# Fitting a helical minibinder to FeoA

How do you grip a surface where greasy side chains sit right beside charged ones? Burying hydrocarbon is generally favorable, but stripping water from a charge has a cost unless a partner makes up for it. That is the problem posed by this site on a bacterial FeoA domain protein, where leucine, methionine, proline and tyrosine lie among arginines, a lysine and a glutamate.

Here is the target: MRGYFMTLDKLEPGMSGKITVVHGEGLLRRRLLEMGLTPKTIVKVRKVAPMKDPIELYLRSYVLTIRKDDAAMIEVEVIDNGK

And here is our 63-residue starting binder: QPPSEKEKIRDAARELYNQTKDKVSGEDREILDIMFEGAERYFKESNKAMYYIMLGAYIKQLQ

The two are predicted to dock like this:
Amino acid sequence: MRGYFMTLDKLEPGMSGKITVVHGEGLLRRRLLEMGLTPKTIVKVRKVAPMKDPIELYLRSYVLTIRKDDAAMIEVEVIDNGK
Amino acid sequence: QPPSEKEKIRDAARELYNQTKDKVSGEDREILDIMFEGAERYFKESNKAMYYIMLGAYIKQLQ
Repeated sequence: MRGYFMTLDKLEPGMSGKITVVHGEGLLRRRLLEMGLTPKTIVKVRKVAPMKDPIELYLRSYVLTIRKDDAAMIEVEVIDNGK
Repeated sequence: QPPSEKEKIRDAARELYNQTKDKVSGEDREILDIMFEGAERYFKESNKAMYYIMLGAYIKQLQ
């Protein structure tokens, strides 16, 4: 079965995805990877602030808040639609 | 002064990294190097909680 893919900024609260690709170059990409946003990592969107930025994620037993523009650089395969 | 438990774990992690890094190449190796460097930065900053979290993530990524 083909996967259901989108960028991380499109996940809604309660949805989970497995990271497939981290785009970008240089220091931005390095920063994202250093925060643990790496291929094969499962993330869950916990909260999205008003204006849909920033986004609060749960991953690897900790909470991480990222900007929408940074989340748009990360592709995920949807695992759980939340409800 | 004898090494702390945290320093013993960091030393073991460094040994693991050095023993395994050359068995991985390309983008997978780059990601592992970046993750390990990140964990080391938390150690240098004395951020124990984030060091252990990122070290665990690194070990999981190796699998």

The binder meets the target with its second and third helices. From helix 2, I31 and I34 lie against target L33 and its neighbors, while E27, E30, E37 and R41 form salt bridges. Helix 3 reaches target M35, R60 and Y62, among others.

Every structure and binding verdict here is computed, and none is measured. Each step alters the best design so far, which we call the parent sequence.

## 1. Y51->F

In the event of Y51->F, affinity is predicted to stay about the same. The substitution removes a hydroxyl from helix 3, where neither ring keeps a steady hold on the target. Binder M54 loses touch with target M35, apparently at little cost. We keep tyrosine.

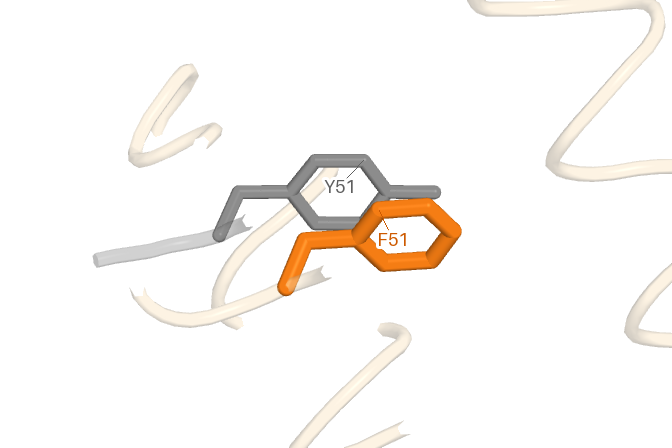
Y51->F, with the old side chain gray and the new one orange; target residues, blue in these close-ups, are too distant to appear here. Here and below, any dashes link polar atoms that lie close in one sampled model; a bond that most other predictions lack is treated as absent in the text.

## 2. E30->D

Our prediction for the binder: E30->D makes it bind much as before. Glutamate on helix 2 pairs with target R29, and the shorter aspartate does not. Binder I31 and Q61 also let go of target T38, and binder M54 of target M35. The salt bridge seems dispensable, perhaps because binder E27 pairs with the same arginine. The parent sequence stands.

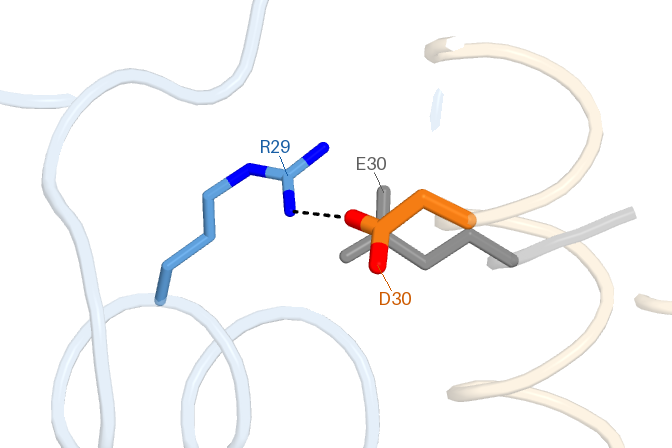
E30->D beside target R29.

## 3. M54->I

With M54->I in place, the modelled binder appears to outbind the parent sequence by a wide margin. Methionine on helix 3 rests on target M35 and G36, whereas isoleucine spans target M35 and Y62. Its branched bulk may fit better between those hydrophobic side chains.

The neighbors adjust too. Binder Y58 settles on target T38, binder Q61 moves a hydrogen bond from target T38 to T41, and binder I53 leaves target Y62. We carry I54 forward.

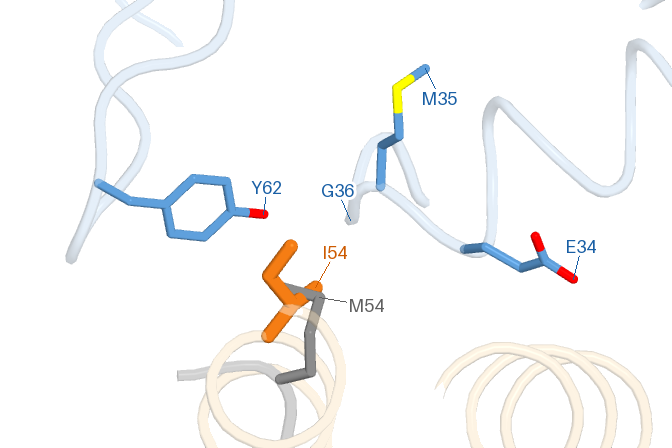
M54->I among target E34, M35, G36 and Y62.

## 4. G38->R

Given G38->R, affinity is expected to fall sharply. This helix 2 glycine just grazes target E34, and with arginine no reliable bound arrangement emerges. An opposite charge might look inviting, but there is probably too little room for so long a side chain. Glycine stays.

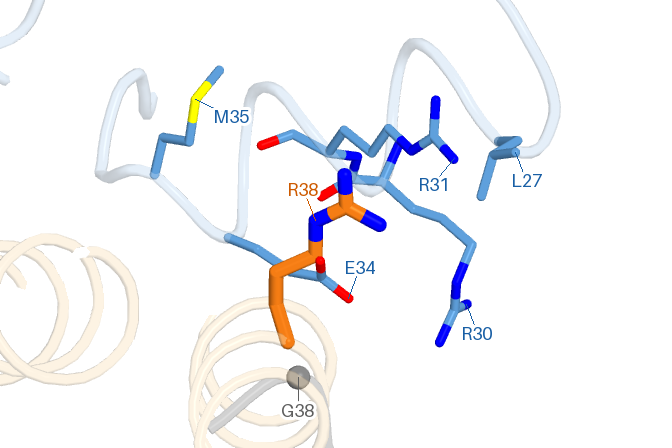
G38->R laid onto the parent's pose, with target L27, R30, R31, E34 and M35.

## 5. A57->H + K60->E

The computed verdict: A57->H + K60->E makes the design bind better. On helix 3, alanine only brushes target R60 and S61, while histidine lies against that arginine. Binder K60 has no lasting contact, but glutamate reverses its charge and forms a salt bridge with target R60. Binder Q61 also nestles against target T41.

Engaging the arginine through both shape and charge plausibly helps, though we cannot divide the credit. Both substitutions enter the parent sequence.

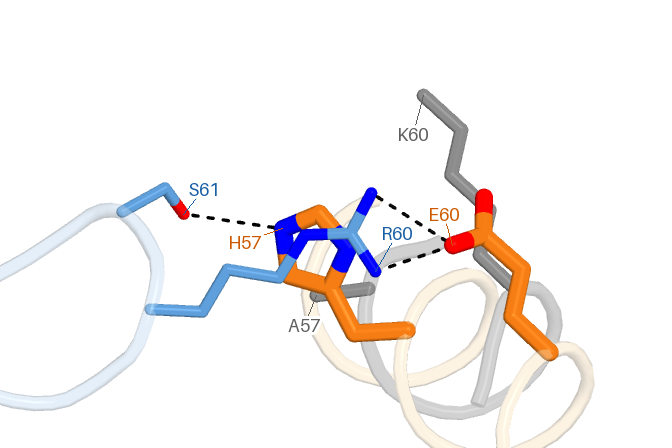
A57->H + K60->E beside target R60 and S61.

## 6. M35->Q + R41->K

Carrying M35->Q + R41->K, the binder is predicted to fall far short of the parent sequence. On helix 2, binder M35 leans on target T38; glutamine instead hydrogen-bonds to the backbone of target L33. Lysine preserves arginine's salt bridge to target E34, without the close approach to positively charged target R30.

Packing appears elsewhere, including binder I53 on target Y62, but binder I54 loses that ring, Y58 loses target T38, and Q61 loses its hydrogen bond to target T41. Added polarity may unsettle the nonpolar layer, although this step cannot separate the substitutions. We keep neither.

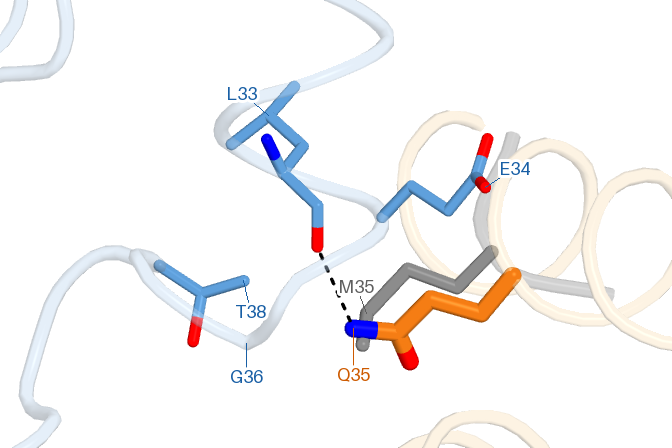
Binder M35->Q with target L33, E34, G36 and T38.

## 7. I34->F

In the event of I34->F, predicted affinity drops steeply. Isoleucine on helix 2 fits against target R30 and L33, and with phenylalanine the binder cannot be placed with confidence. Both are hydrophobic, so the ring's size or shape is the likely trouble. We retain isoleucine.

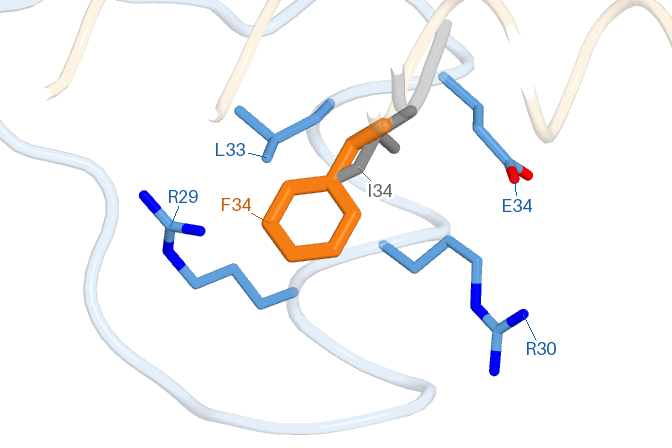
I34->F against target R29, R30, L33 and E34.

## 8. M35->Y + I54->L

Our prediction here: M35->Y + I54->L makes the design bind much worse. In the parent sequence, binder M35 touches target T38, and binder I54 touches target M35 and Y62. The variant finds no convincing way to dock. Tyrosine may crowd the interface, leucine may branch in an awkward place, or both. Neither goes forward.

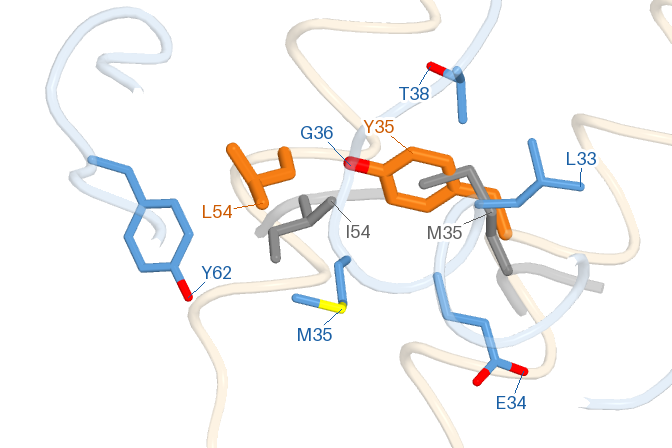
Binder M35->Y + I54->L near target L33, M35, T38 and Y62.

## 9. H57->Q

With H57->Q in place, modelled binding is far weaker than the parent's. Histidine's contact with target R60 gives way to glutamine lying against target G36 and hydrogen-bonding to its backbone. Binder Y42 gains a hydrogen bond to the backbone of target E34, and binder I53 replaces I54 on target Y62. Meanwhile, binder Y58 leaves target T38, and Q61 loses its bond to target T41.

The new hydrogen bonds may come at the price of a poorer overall fit. Histidine stays.

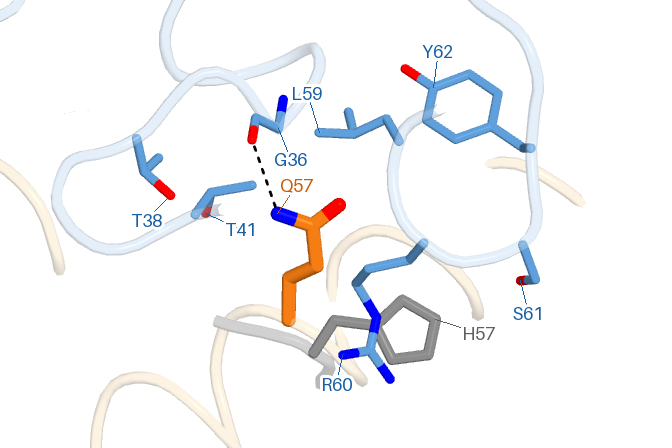
H57->Q with target residues including G36, R60, S61 and Y62.

## 10. E30->S

Given E30->S, computed affinity more or less stays put. Serine gives up the salt bridge to target R29 and makes no stable contact in return. As with aspartate, that pairing seems to contribute little. The parent sequence is unchanged.

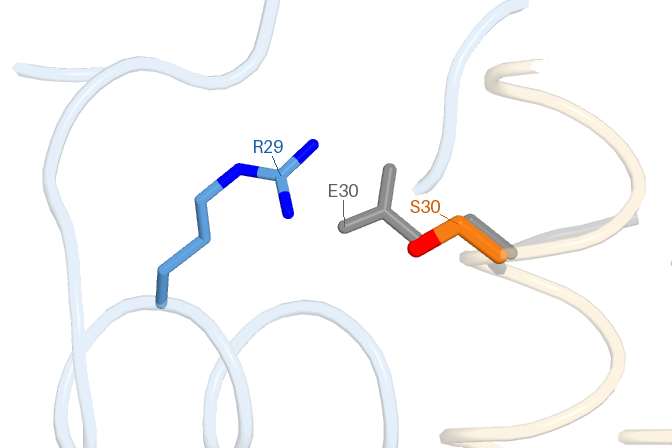
E30->S beside target R29.

## 11. I54->V + H57->L

The forecast for the binder: I54->V + H57->L makes it bind worse. Valine, one carbon smaller, keeps target Y62 but loses target M35. Leucine touches target Y62 where histidine touched R60, and binder E60 loses its salt bridge to that arginine. Binder Q61 gains a hydrogen bond to the backbone of target P39, apparently not enough to compensate. Either substitution could be responsible, and we drop both.

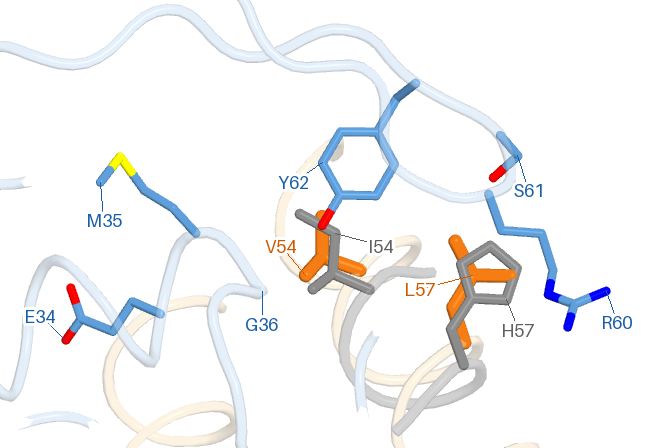
I54->V + H57->L near target M35, R60, S61 and Y62.

## 12. H57->T

Carrying H57->T, the binder is expected to underperform the parent sequence. Threonine hydrogen-bonds to target S61 but gives up histidine's packing against target R60. Together with glutamine, this suggests that hydrogen bonding alone cannot replace the flat, polar ring. We keep histidine.

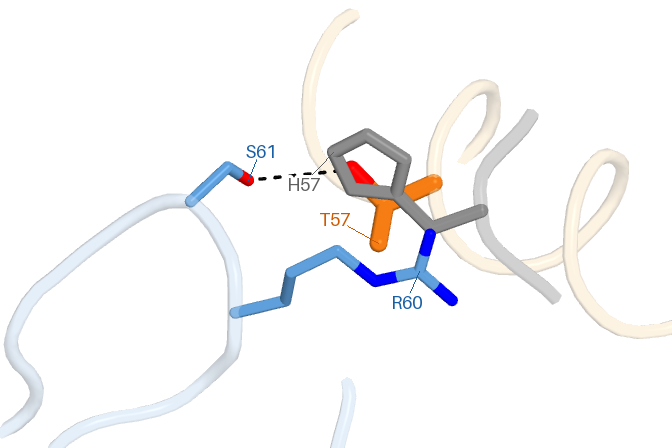
H57->T beside target R60 and S61.

## 13. Q61->L

In the event of Q61->L, affinity is predicted to increase. Near the end of helix 3, glutamine touches and hydrogen-bonds to target T41. Leucine forfeits the bond but lies across target K40 and T41, and binder D28 gains a salt bridge to that lysine.

Remember that polar residues contain hydrocarbon too. Lysine's stalk and threonine's methyl group plausibly offer leucine a nonpolar seat. L61 joins the parent sequence.

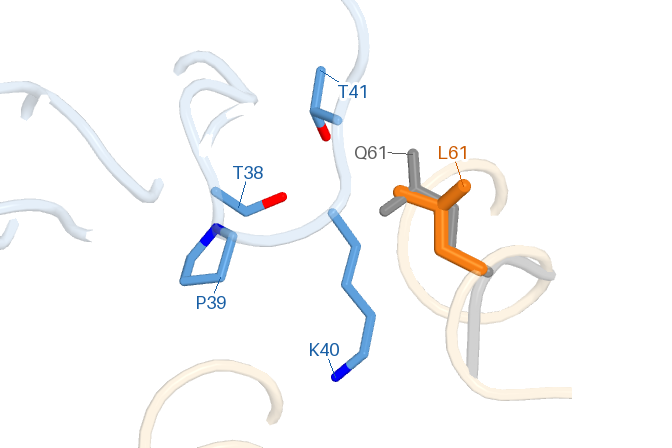
Q61->L with target T38, P39, K40 and T41.

## 14. I34->G + I54->T

The computed verdict: I34->G + I54->T makes the design bind far worse. Glycine removes the side chain that meets target R30 and L33, and threonine puts a hydroxyl where isoleucine meets target M35 and Y62. No trustworthy complex results. Lost hydrophobic packing is a likely cause, though neither substitution is isolated. Both isoleucines stay.

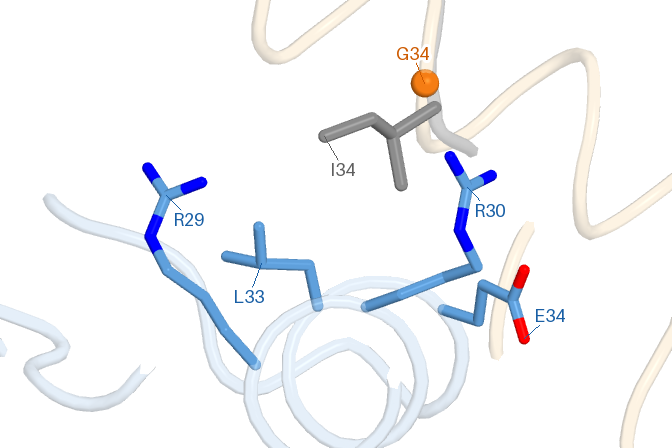
I34->G laid onto the parent's pose, with target R29, R30, L33 and E34.

## 15. R41->K

With R41->K in place, the modelled binder appears to roughly match the parent sequence. Both side chains pair with target E34, and easing the like-charge encounter with target R30 brings no evident gain. This points to M35->Q as the likelier culprit in step 6, although the parent has since changed. We keep arginine.

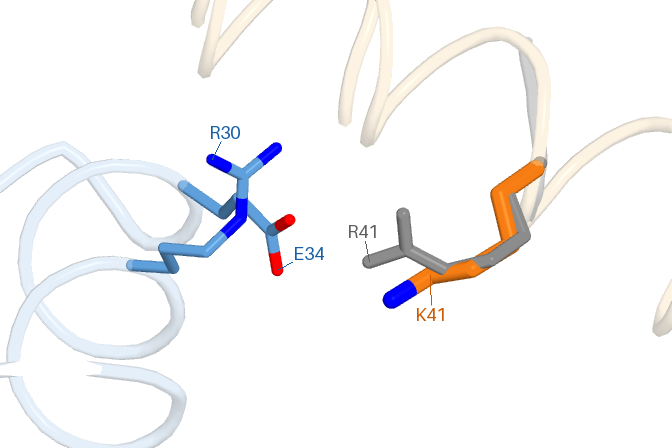
R41->K beside target R30 and E34.

## 16. S46->G

Given S46->G, predicted affinity decreases greatly. This serine, late in helix 2, has no persistent target contact, yet the glycine variant cannot be docked reliably. The contacts do not explain this; a more flexible backbone might disturb the binder's own fold. Serine stays.

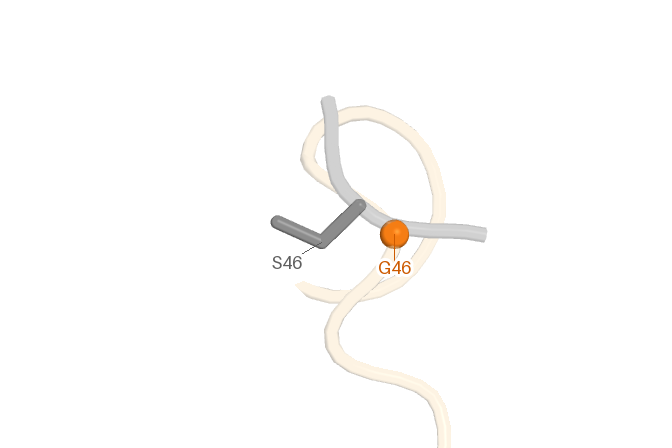
S46->G laid onto the parent's pose, with no target residue near enough to draw.

## What this target wants

The best design carries M54->I + A57->H + K60->E + Q61->L. It is predicted to bind far better than the start, with a confidently modelled interface.

Its sequence is: QPPSEKEKIRDAARELYNQTKDKVSGEDREILDIMFEGAERYFKESNKAMYYIILGHYIELLQ

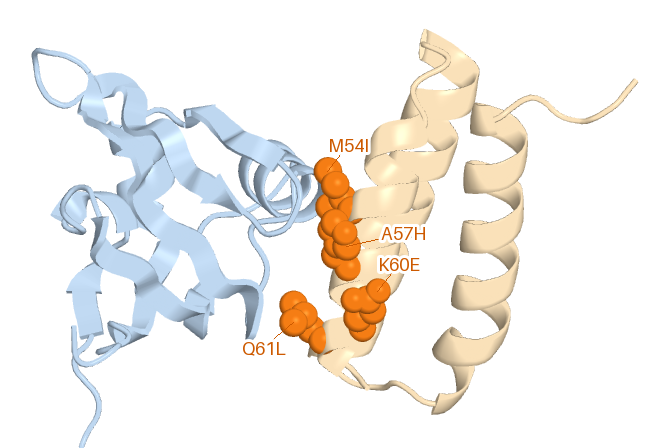
The final complex, with the target pale blue, the binder pale orange, and side chains that differ from the start as orange spheres.

The predictions favor a closely fitted hydrophobic center. On helix 2, that means I31 and I34 over target L33, and binder M35 on target T38. On helix 3, it means I54 across target M35 and Y62, Y58 on target T38, and L61 against target K40 and T41.

Around that center, they favor binder H57 with an acidic E60 at the target's R60 and S61 loop; in the final model, histidine touches and hydrogen-bonds to the serine while glutamate pairs with the arginine. Binder E27 and D28 complement target R29 and K40. Either arginine or lysine at binder position 41 serves target E34, and the salt bridge from position 30 appears optional.

They disfavor an arginine in place of binder G38, a phenylalanine at 34, the loss of histidine at 57, and probably a polar residue at 35. They also warn against glycine at 46, even though that position makes no steady contact with the target.